Biochemist: Which surface of phosphatidylethanolamine-binding protein from *Desulfovibrio* does this binder cover? The binder is a nanobody of 117 residues, and numbering runs sequentially along each chain shown.
Target: MRITSTAFAHGDTLPLRHAADGENLSPPLAWEDVPPQAKYLTLICDSALLTDRQTKQAEQAEQMTETDTQDHWLLYNLPATMTGLEEGVAREFDPFPGAGHGLNSCGNASYDGPKPTGKARMCQFTLHALDARVSIKPGATKGQVQRAMEGHILATARLMVRILPR
Starting binder: DVQLVESGGGVVQPGGSLRLSCVASGYTISFYVMGWYRQAPGKEREKVAHIGILGGTDYADSAKGRFTISRDESKNTVYLQMNSLRPEDTAAYYCRALDLFTKVEYWGQGTLVTVSS

Here is the predicted structure of the unmutated complex.
């Protein structure tokens, strides 16, 4: 399974159009090779603050103290027959029939893009193909969606971008 | 997600040099904290060097001044340049990728380095 965007390549800097301090639009996304058993898709966009301290403290994963993450977009119960999303998904609890937005770190049921600060961030768009529906109404948190997906994930794909200070 | 394959190990005399390579596939190395670890027989696996997502490096005291970690994003490869090798550097050397979001560690199969006097 593979996820891509026409707005940027894997490893690029996120365009201003999709950043919170720019147009704040969700990026166009496309995906392929979804498992034939999949019934639903979940899309998660989150980011992690990058620090030099992580290099020093990464000796054992459980000893790491600084993973400052933010949730930007949670979209669950997309039909597995969908092949992508156009730019600027509606800022609503129910942007598509049967699918719903979860709450991002701003408390919104929508996309809210990463915002450049004095330090860089790494941002990822994660697509999960599921054999079951996430049985939670729109407005769930990332943790609630992740717990509901446990044991149902058939495949995962990631598209990663940098958020650089400007 | 990421698969790691080490190479460049071998037998070398004390004072010699070796360059280890770790070729990654699946995802780009620039999004992981990459590192080299080693394990001598009967000992615990220990850090040798890390290279962070921002390119900063960190070395174990035993490696400082002799070993250099680097990466080439265009080849999706991490290197360990080992100079002034000593018999106590004899170990299996492992490449490691750490995912900052999941905290999952990915390991290569290792490459053997023997420094014989």
């Amino acid at each position: 399974m593979r996820i891509t965007s026409t707005a940027f390549a894997h490893g690029d800097t996120l365009p201003l159009r999709h950043a919170a301090d720019g147009e704040n639009l969700s990026p166009p996304l496309a995906w392929e090779d979804v498992p034939p058993q999949a019934k639903y898709l979940t899309l998660i966009c989150d980011s992690a603050l990058l620090t030099d301290r992580q290099t020093k403290q990464a000796e054992q994963a459980e000893q790491m103290t600084e993973t400052d993450t933010q949730d930007h977009w949670l979209l669950y119960n997309l039909p597995a027959t969908m092949t992508g999303l156009e730019e600027g998904v509606a800022r609503e609890f129910d942007p598509f029939p049967g699918a719903g937005h979860g709450l991002n770190s701003c408390g919104n049921a929508s996309y809210d893009g990463p915002k450049p600060t004095g330090k860089a961030r790494m941002c990822q768009f994660t697509l999960h193909a599921l054999d079951a529906r996430v049985s939670i109404k729109p407005g769930a948190t990332k943790g609630q969606v992740q717990r509901a997906m446990e044991g149902h994930i058939l495949a995962t794909a990631r598209l990663m971008v940098r958020i650089l200070p400007r | 997600d990421v698969q790691l394959v080490e190479s460049g190990g071998g037998v070398v005399q004390p004072g010699g040099s070796l360059r280890l390579s770790c070729v990654a596939s699946g995802y780009t190395i620039s999004f992981y904290v990459m590192g080299w670890y080693r394990q001598a027989p009967g000992k615990e696996r220990e850090k040798v060097a890390h290279i962070g997502i921002l390119g900063g490096t960190d070395y174990a005291d035993s490696a400082k001044g002799r070993f250099t970690i680097s990466r080439d994003e265009s080849k999706n490869t991490v290197y360990l340049q080992m100079n002034s090798l000593r018999p106590e550097d004899t170990a299996a050397y492992y490449c490691r990728a750490l995912d900052l979001f999941t905290k999952v560690e990915y390991w290569g199969q290792g490459t053997l380095v023997t420094v014989s006097s």

Structural biologist: It covers the face of a sheet and the loops beside it. The middle is largely nonpolar, with target residues A48, L50, M122 and M160. Arginines R121, R158 and R162 lie around it, H10 and G11 sit on one loop, and another loop carries the acidic E59 and E62 with A61 between them. In the starting binder, F101 in CDR3 rests on the strands around A48 and M122, while F31 in CDR1 covers M122 and M160. Binder residues D99 and E73 form salt bridges with target R158 and R162. Both the complexes and the verdicts on binding come from computation: models of each interface were generated and then scored, and nothing here was measured.

Biochemist: Start with S30 in CDR1, which hydrogen-bonds to target R162. Does S30Q render the binder less effective at binding the target?

Structural biologist: No, it is predicted to be about equally effective, so the baseline stays as it is. Q30 loses the bond to R162 and finds no lasting partner on the target. Elsewhere, the binder's framework residue K47 gains a salt bridge with target E59. That new charge pairing may offset the lost hydrogen bond.

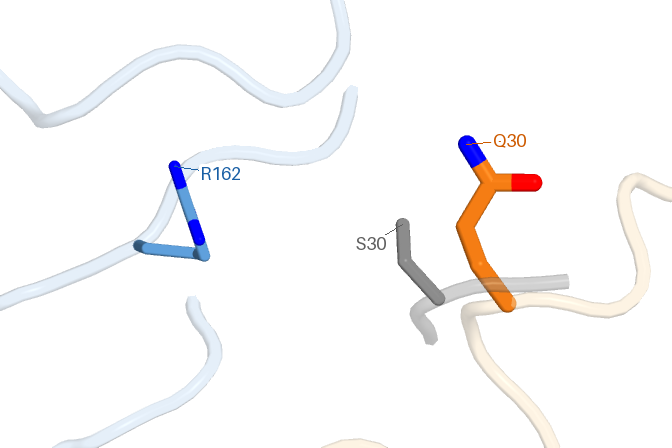
S30Q in close-up, with the old side chain in gray, the new one in orange and target residue R162 in blue. Each close-up shows one of several predicted models, with close polar atoms joined by dashes; the description keeps to bonds found in a majority of the models.

Biochemist: The next step pairs T28S in CDR1 with G56S in CDR2. T28 sits against target H10, and G56 only just reaches T55. Should this double variant be considered a downgrade from the baseline?

Structural biologist: Yes, a downgrade by prediction, and the baseline is kept. Neither serine holds a lasting contact with the target. The binder also loses the packing of V33 and H50 on target A58 and of K47 on E59, while K103 gains a contact with M64. Serine is smaller than threonine, which may explain the lost contact with H10, but the two mutations came together and their effects can't be separated.

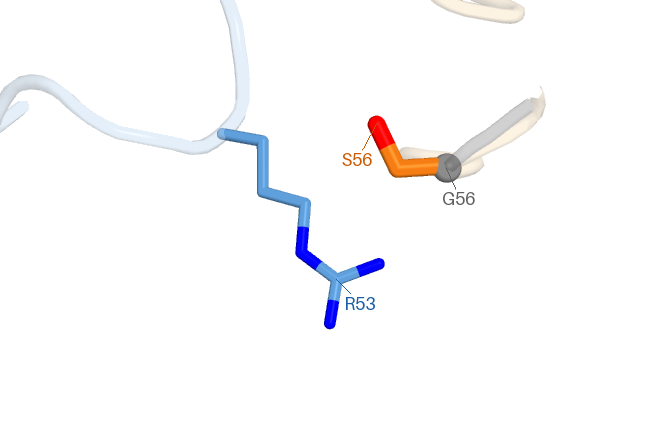
G56S in close-up, with the old binder laid onto the new pose and target residue R53 drawn.

Biochemist: Now E105K, in CDR3. E105 is acidic and makes only a marginal contact with target A61. Is the E105K variant predicted to be the better binder here?

Structural biologist: Yes, it is predicted to be better, and K105 joins the baseline. The lysine forms a salt bridge with target E59 and its side chain also hydrogen-bonds to that residue's backbone. Some packing by V33, K47 and H50 on A58 and E59 is lost in exchange. The likely reason is charge: a positive side chain suits this acidic loop better than a negative one.

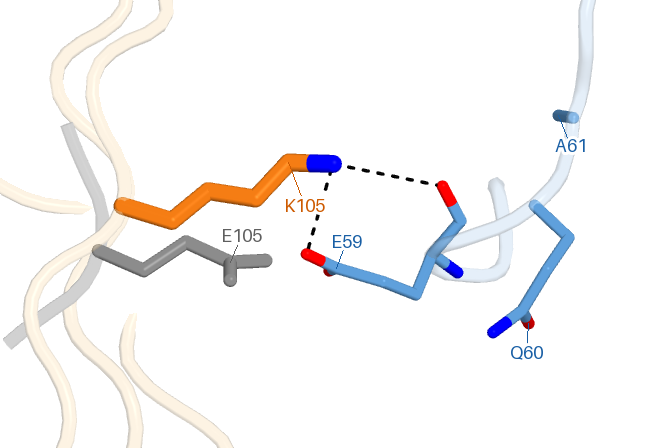
E105K in close-up, with target residues E59, Q60 and A61 drawn.

Biochemist: Back to CDR1, where Y32 hydrogen-bonds to target R158. Does Y32L render the binder less effective at binding the target?

Structural biologist: Yes, much less effective according to the prediction, so Y32 stays. The model can't place L32 reliably, so there are no new contacts to interpret. What can be said is that leucine's side chain has no polar group, so it cannot replace tyrosine's hydrogen bond to the arginine. That probably contributes to the loss.

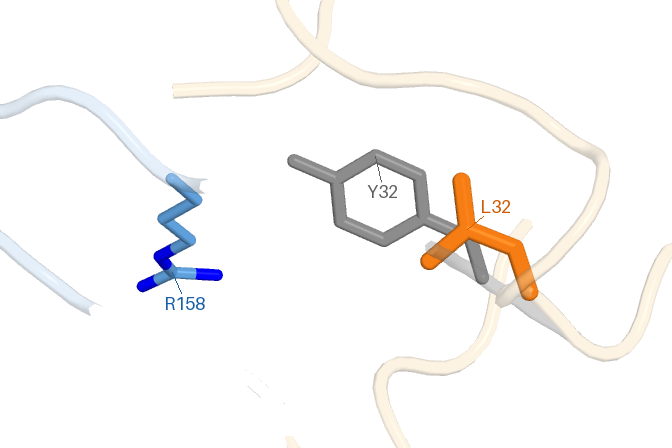
Y32L in close-up, with target residue R158 drawn.

Biochemist: Also in CDR1, Y27 now hydrogen-bonds to the backbone of target T156. Y27D exchanges a large aromatic ring for a small acid. Would the variant count as a downgrade from the baseline?

Structural biologist: No, it is a predicted upgrade, and D27 is carried forward. The bond to T156 goes, and D27 forms a salt bridge with target R158 instead. Opposite charges meeting at that arginine are the plausible source of the gain.

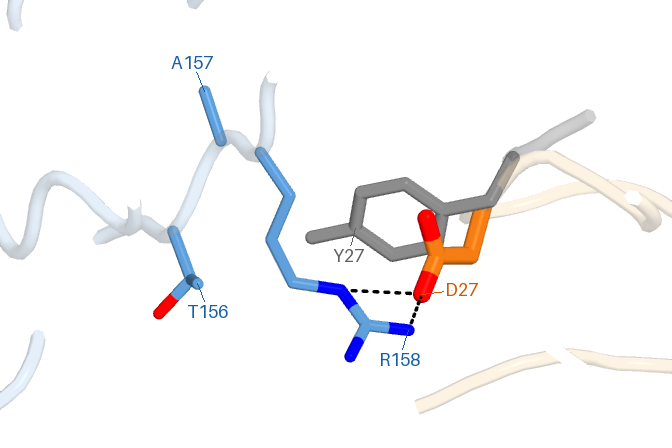
Y27D in close-up, with target residues T156, A157 and R158 drawn.

Biochemist: The next step combines F31V in CDR1 with L54S in CDR2. F31 rests on H10, M122, R158, L159 and M160 of the target, and L54 on L50 and R162. Is the double variant predicted to be the better binder?

Structural biologist: Yes, predicted better, and both mutations enter the baseline. V31 keeps H10, M122 and M160 but gives up R158 and L159. S54 has only slight contact with A120 and L164. The binder also settles differently on the target: D27 trades its salt bridge with R158 for a hydrogen bond to H10, S30 bonds to the backbone of G11 and packs against R162, and Y32 loses its bond to R158. The smaller side chains may allow this rearrangement, but this step doesn't show which one matters.

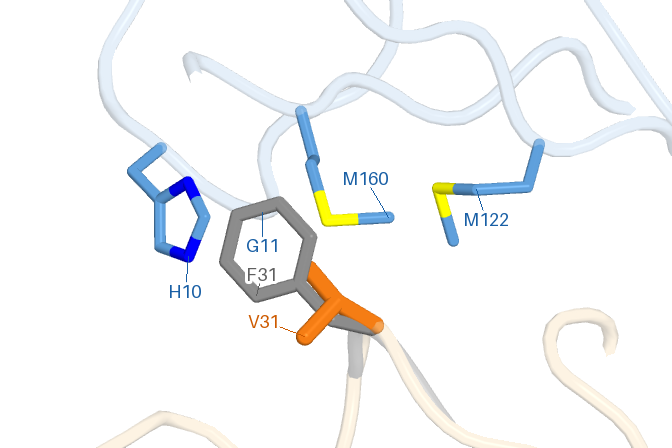
F31V in close-up, with the old binder laid onto the new pose and target residues H10, G11, M122 and M160 drawn.

Biochemist: Two CDR2 mutations come next, H50I and I53W. H50 just grazes target A58. I53 lies against A120, R121, M122 and R162, and its backbone hydrogen-bonds to R162. Does the pair render the binder less effective?

Structural biologist: Yes, less effective in the prediction, and the baseline is unchanged. W53 keeps the backbone bond and its contacts with R121 and M122, but moves off A120 and R162 and onto A48 and L50. I50 makes only light contact with T55 and E59. The binder moves as a whole, and framework residues Y37 and R45 lose their packing on A61, as K47 does on E59. New polar contacts from Y37 and R96 to E59 don't make up for it. Tryptophan's bulk may force the shift, though H50I could share the blame.

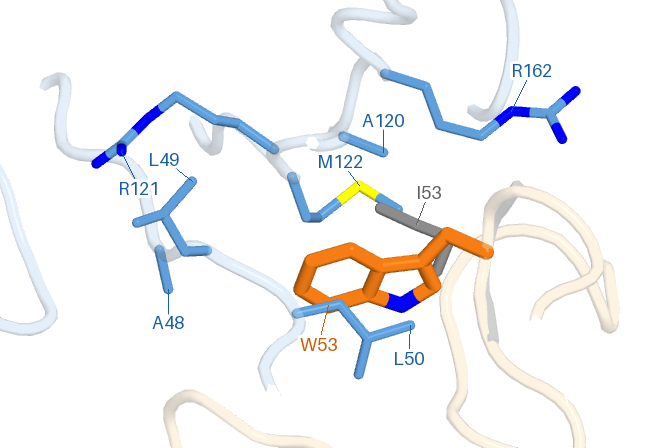
I53W in close-up, with target residues A48, L49, L50, A120, R121, M122 and R162 drawn.

Biochemist: T28D in CDR1 now comes with L98I in CDR3. T28 has slight contact with H10 and G11, and L98 packs against T65. Should we consider this variant a downgrade?

Structural biologist: Yes, a large predicted downgrade, so neither mutation is kept. D28 does gain a hydrogen bond to H10, but D27 loses its own bond there and returns to R158. S30 lets go of G11 and R162. In CDR3, I98 leaves T65 for A58 and E59. One inference is that a second acid beside D27 competes for the same histidine, but L98I changed at the same time, so the cause remains open.

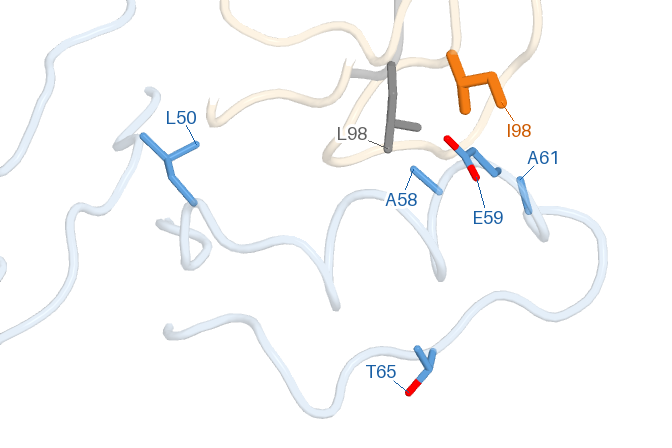
L98I in close-up, with target residues L50, A58, E59, A61 and T65 drawn.

Biochemist: Staying in CDR3, the next step is L98N with F101N. L98 touches T65, while F101 covers D46, S47, A48, M122, C123, Q124 and M160. Is the double variant predicted to be the better binder?

Structural biologist: No, it is predicted to be far worse, and the baseline stands. Neither asparagine has a position the model can be sure of. Asparagine is polar and smaller than phenylalanine, so it is poorly suited to replace F101 over A48, M122 and M160. How much L98N adds to the loss can't be told.

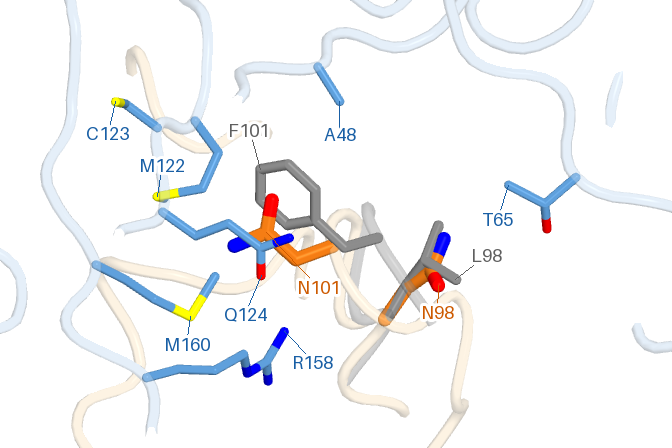
F101N and L98N in close-up, with the variant laid onto the earlier design's pose and target residues A48, T65, M122, C123, Q124, R158 and M160 drawn.

Biochemist: Between those two positions is L100, which rests on target A48, L50 and T67. Does L100R render the binder less effective at binding the target?

Structural biologist: Yes, far less effective by prediction, and L100 is retained. R100 keeps only L50. The binder shifts, and Y37, R45 and K47 lose their packing on A61 and E59. A charged side chain is probably a poor match for nonpolar A48 and L50.

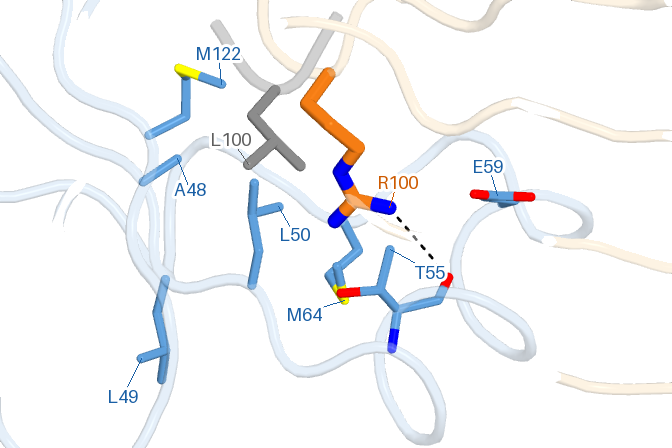
L100R in close-up, with target residues A48, L49, L50, T55, E59, M64 and M122 drawn.

Biochemist: L98V is a much milder change, one nonpolar side chain for a slightly smaller one. Would it be a downgrade from the baseline?

Structural biologist: Yes, and a large one in the prediction, so L98 stays. V98 loses T65 and has only a glancing contact with A58. The binder moves, Y37 and R45 come off A61, and I53 comes off A120. New contacts from V33, H50 and I53 don't compensate. Valine is shorter than leucine, which may be why the contact with T65 is lost.

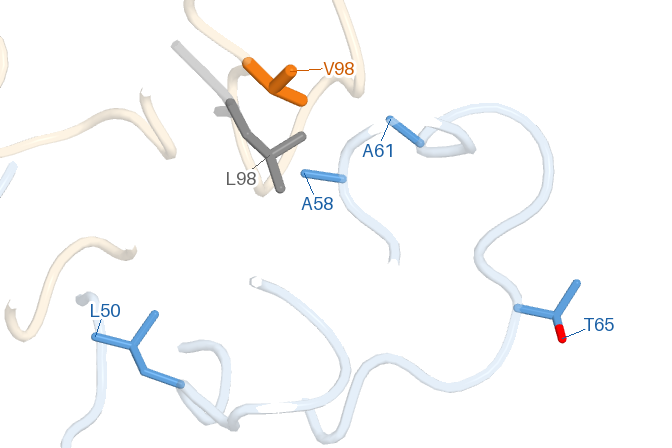
L98V in close-up, with target residues L50, A58, A61 and T65 drawn.

Biochemist: Next, D99Y and L100F together in CDR3. D99 holds a salt bridge with target R158. Is this variant predicted to be the better binder?

Structural biologist: No, predicted far worse, and the baseline is unchanged. Y99 hydrogen-bonds to Q124 and packs on M160, but tyrosine carries no negative charge to pair with R158. F100 keeps A48 and L50 and loses T67. Y37 and R45 also lose A61. The missing salt bridge is a reasonable suspect, but this step can't separate it from L100F.

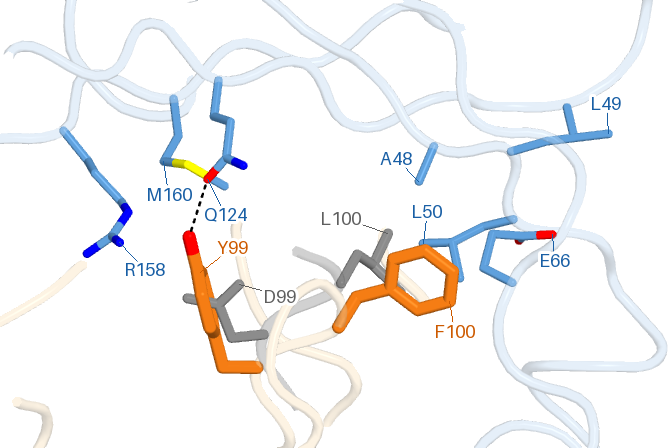
L100F and D99Y in close-up, with target residues A48, L49, L50, E66, Q124, R158 and M160 drawn.

Biochemist: Then take L100F alone, with D99 left in place. Does it render the binder less effective?

Structural biologist: Yes, far less effective, again by prediction, and L100 remains. So L100F is damaging without any help from D99Y. F100 actually touches more of the target, reaching Q54, T55, A58 and M64 as well as A48 and L50. But the binder shifts, and Y37, R45 and K47 lose their packing on A61 and E59. The larger ring probably fits only by disturbing its neighbours.

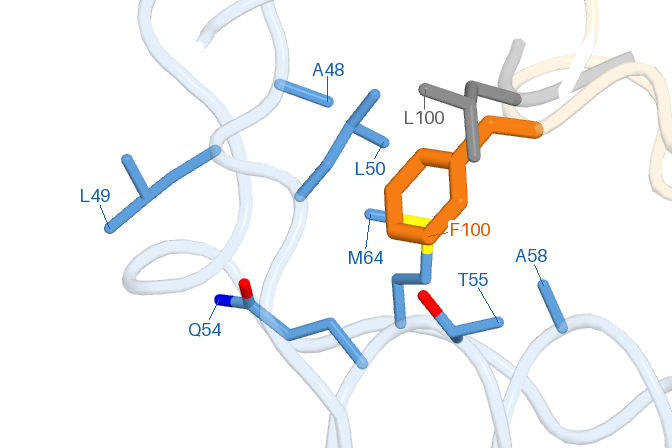
L100F in close-up, with target residues A48, L49, L50, Q54, T55, A58 and M64 drawn.

Biochemist: The next step joins V33P in CDR1 to S54D in CDR2. V33 rests on target L50, and S54 has slight contact with A120 and L164. Should the double variant be considered a downgrade?

Structural biologist: No, an upgrade by prediction, and both P33 and D54 are carried forward. The contacts don't explain it well. P33 has no lasting contact with the target, D54 packs against A120, and elsewhere S30 loses R162 and L100 loses T67. The gain belongs to the pair, for reasons the model doesn't show.

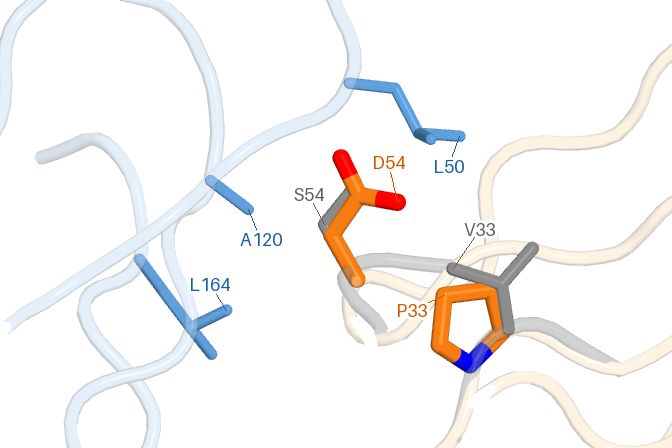
S54D and V33P in close-up, with target residues L50, A120 and L164 drawn.

Biochemist: V31F puts phenylalanine back at position 31 of CDR1, with the rest of the current baseline kept. Is it predicted to be the better binder here?

Structural biologist: No, predicted far worse, so V31 stays. F31 keeps H10, M122 and M160 and even adds G11. Around it, though, D27 loses its hydrogen bond to H10 and I53 loses its packing on R162. The extra bulk may crowd those neighbours. This step tests position 31 alone, and it favors valine in this version of the binder.

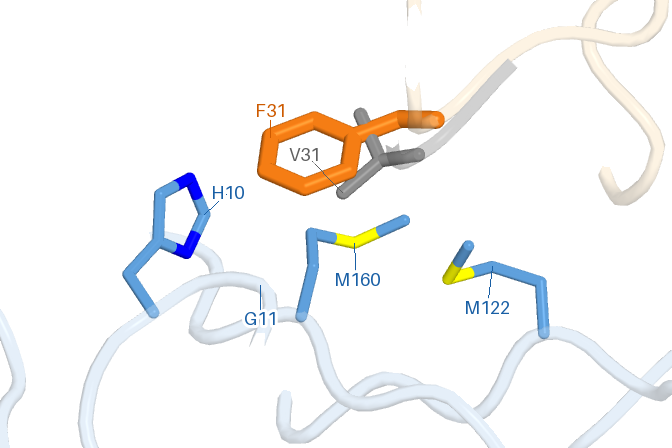
V31F in close-up, with target residues H10, G11, M122 and M160 drawn.

Biochemist: And I53V in CDR2, a small trim to a side chain that touches A120, R121, M122 and R162?

Structural biologist: It is predicted to be about equally effective, so the baseline doesn't change. V53 gives up A120 and R121 but keeps M122, R162 and the backbone hydrogen bond to R162. L100 gains M122, while V31 loses H10. The retained contacts may be the ones that count most.

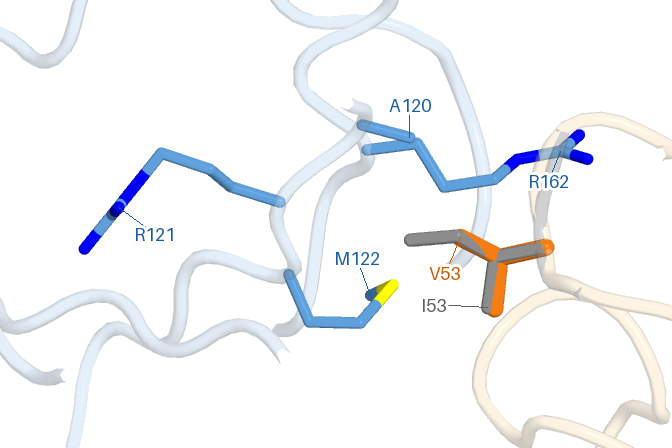
I53V in close-up, with target residues A120, R121, M122 and R162 drawn.

Biochemist: D99W and F101L change CDR3 together, with D99 still paired to R158 and F101 still spread over the strands. Would this be a downgrade from the baseline?

Structural biologist: Yes, a predicted downgrade, and neither mutation is adopted. W99 packs on R158 and Q124 and hydrogen-bonds to Q124, but the salt bridge is gone. L101 keeps much of the old footprint and loses C123 and M160. V31 also loses H10 and M122. Giving up a charge pair and an aromatic ring could each cost something, and the two can't be separated here.

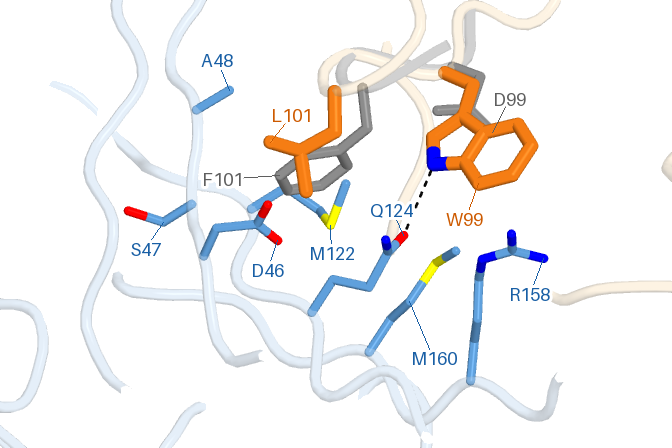
F101L and D99W in close-up, with target residues D46, S47, A48, M122, Q124, R158 and M160 drawn.

Biochemist: So which sequence is the best overall, and how does it compare with the start?

Structural biologist: It is the baseline as it now stands, with Y27D, F31V, V33P, L54D and E105K relative to the start. It is predicted to bind far better than the starting design, though whether it binds at all is unknown.
Best design: DVQLVESGGGVVQPGGSLRLSCVASGDTISVYPMGWYRQAPGKEREKVAHIGIDGGTDYADSAKGRFTISRDESKNTVYLQMNSLRPEDTAAYYCRALDLFTKVKYWGQGTLVTVSS

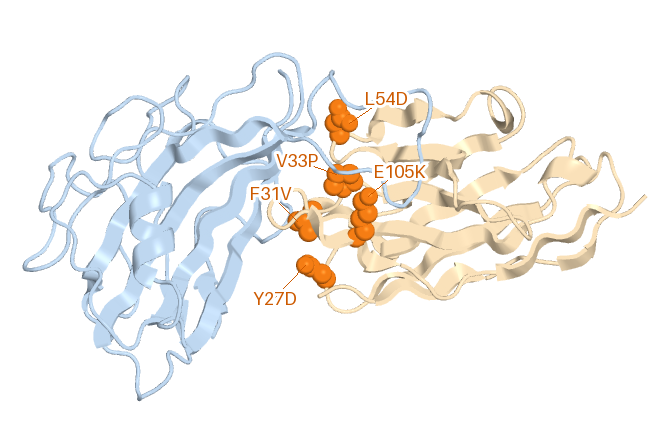
The whole final complex, with the target in pale blue, the binder in pale orange and the side chains that differ from the start as orange spheres.

Biochemist: What does this target want from a binder, then?

Structural biologist: The predictions favor a nonpolar CDR3 core of closely defined size. Position 100 wants leucine, since arginine and phenylalanine each fail badly alone. Position 98 wants leucine too: valine alone is far worse, and isoleucine and asparagine also do badly, though in pairs. At 101, a large aromatic looks best over A48, M122 and M160, but both replacements were tested alongside other mutations.

Acids suit the arginines and the histidine. D27 helps on its own, pairing first with R158 and later with H10. D99 keeps the salt bridge with R158, and both variants without it do worse, though never as single changes. Near E59 and A61, the predictions favor a positive side chain: K105 helps alone, and in the final model it hydrogen-bonds to the backbones of A61 and Q63.

In CDR1, keep Y32, although its bond to R158 is absent from the later baseline, so that bond may not be its whole role. Keep valine at 31 rather than phenylalanine. In CDR2, isoleucine or valine serves at 53, while tryptophan does worse alongside H50I. P33 and D54 are favored only as a pair.

Avoid bulk at 31 and 100, and charge at 100. Don't judge a mutation by its own new contacts alone: F100 and F31 both touch more of the target, yet are predicted to be far worse. Several poor variants also lose the framework's packing on A61, so that edge is worth protecting.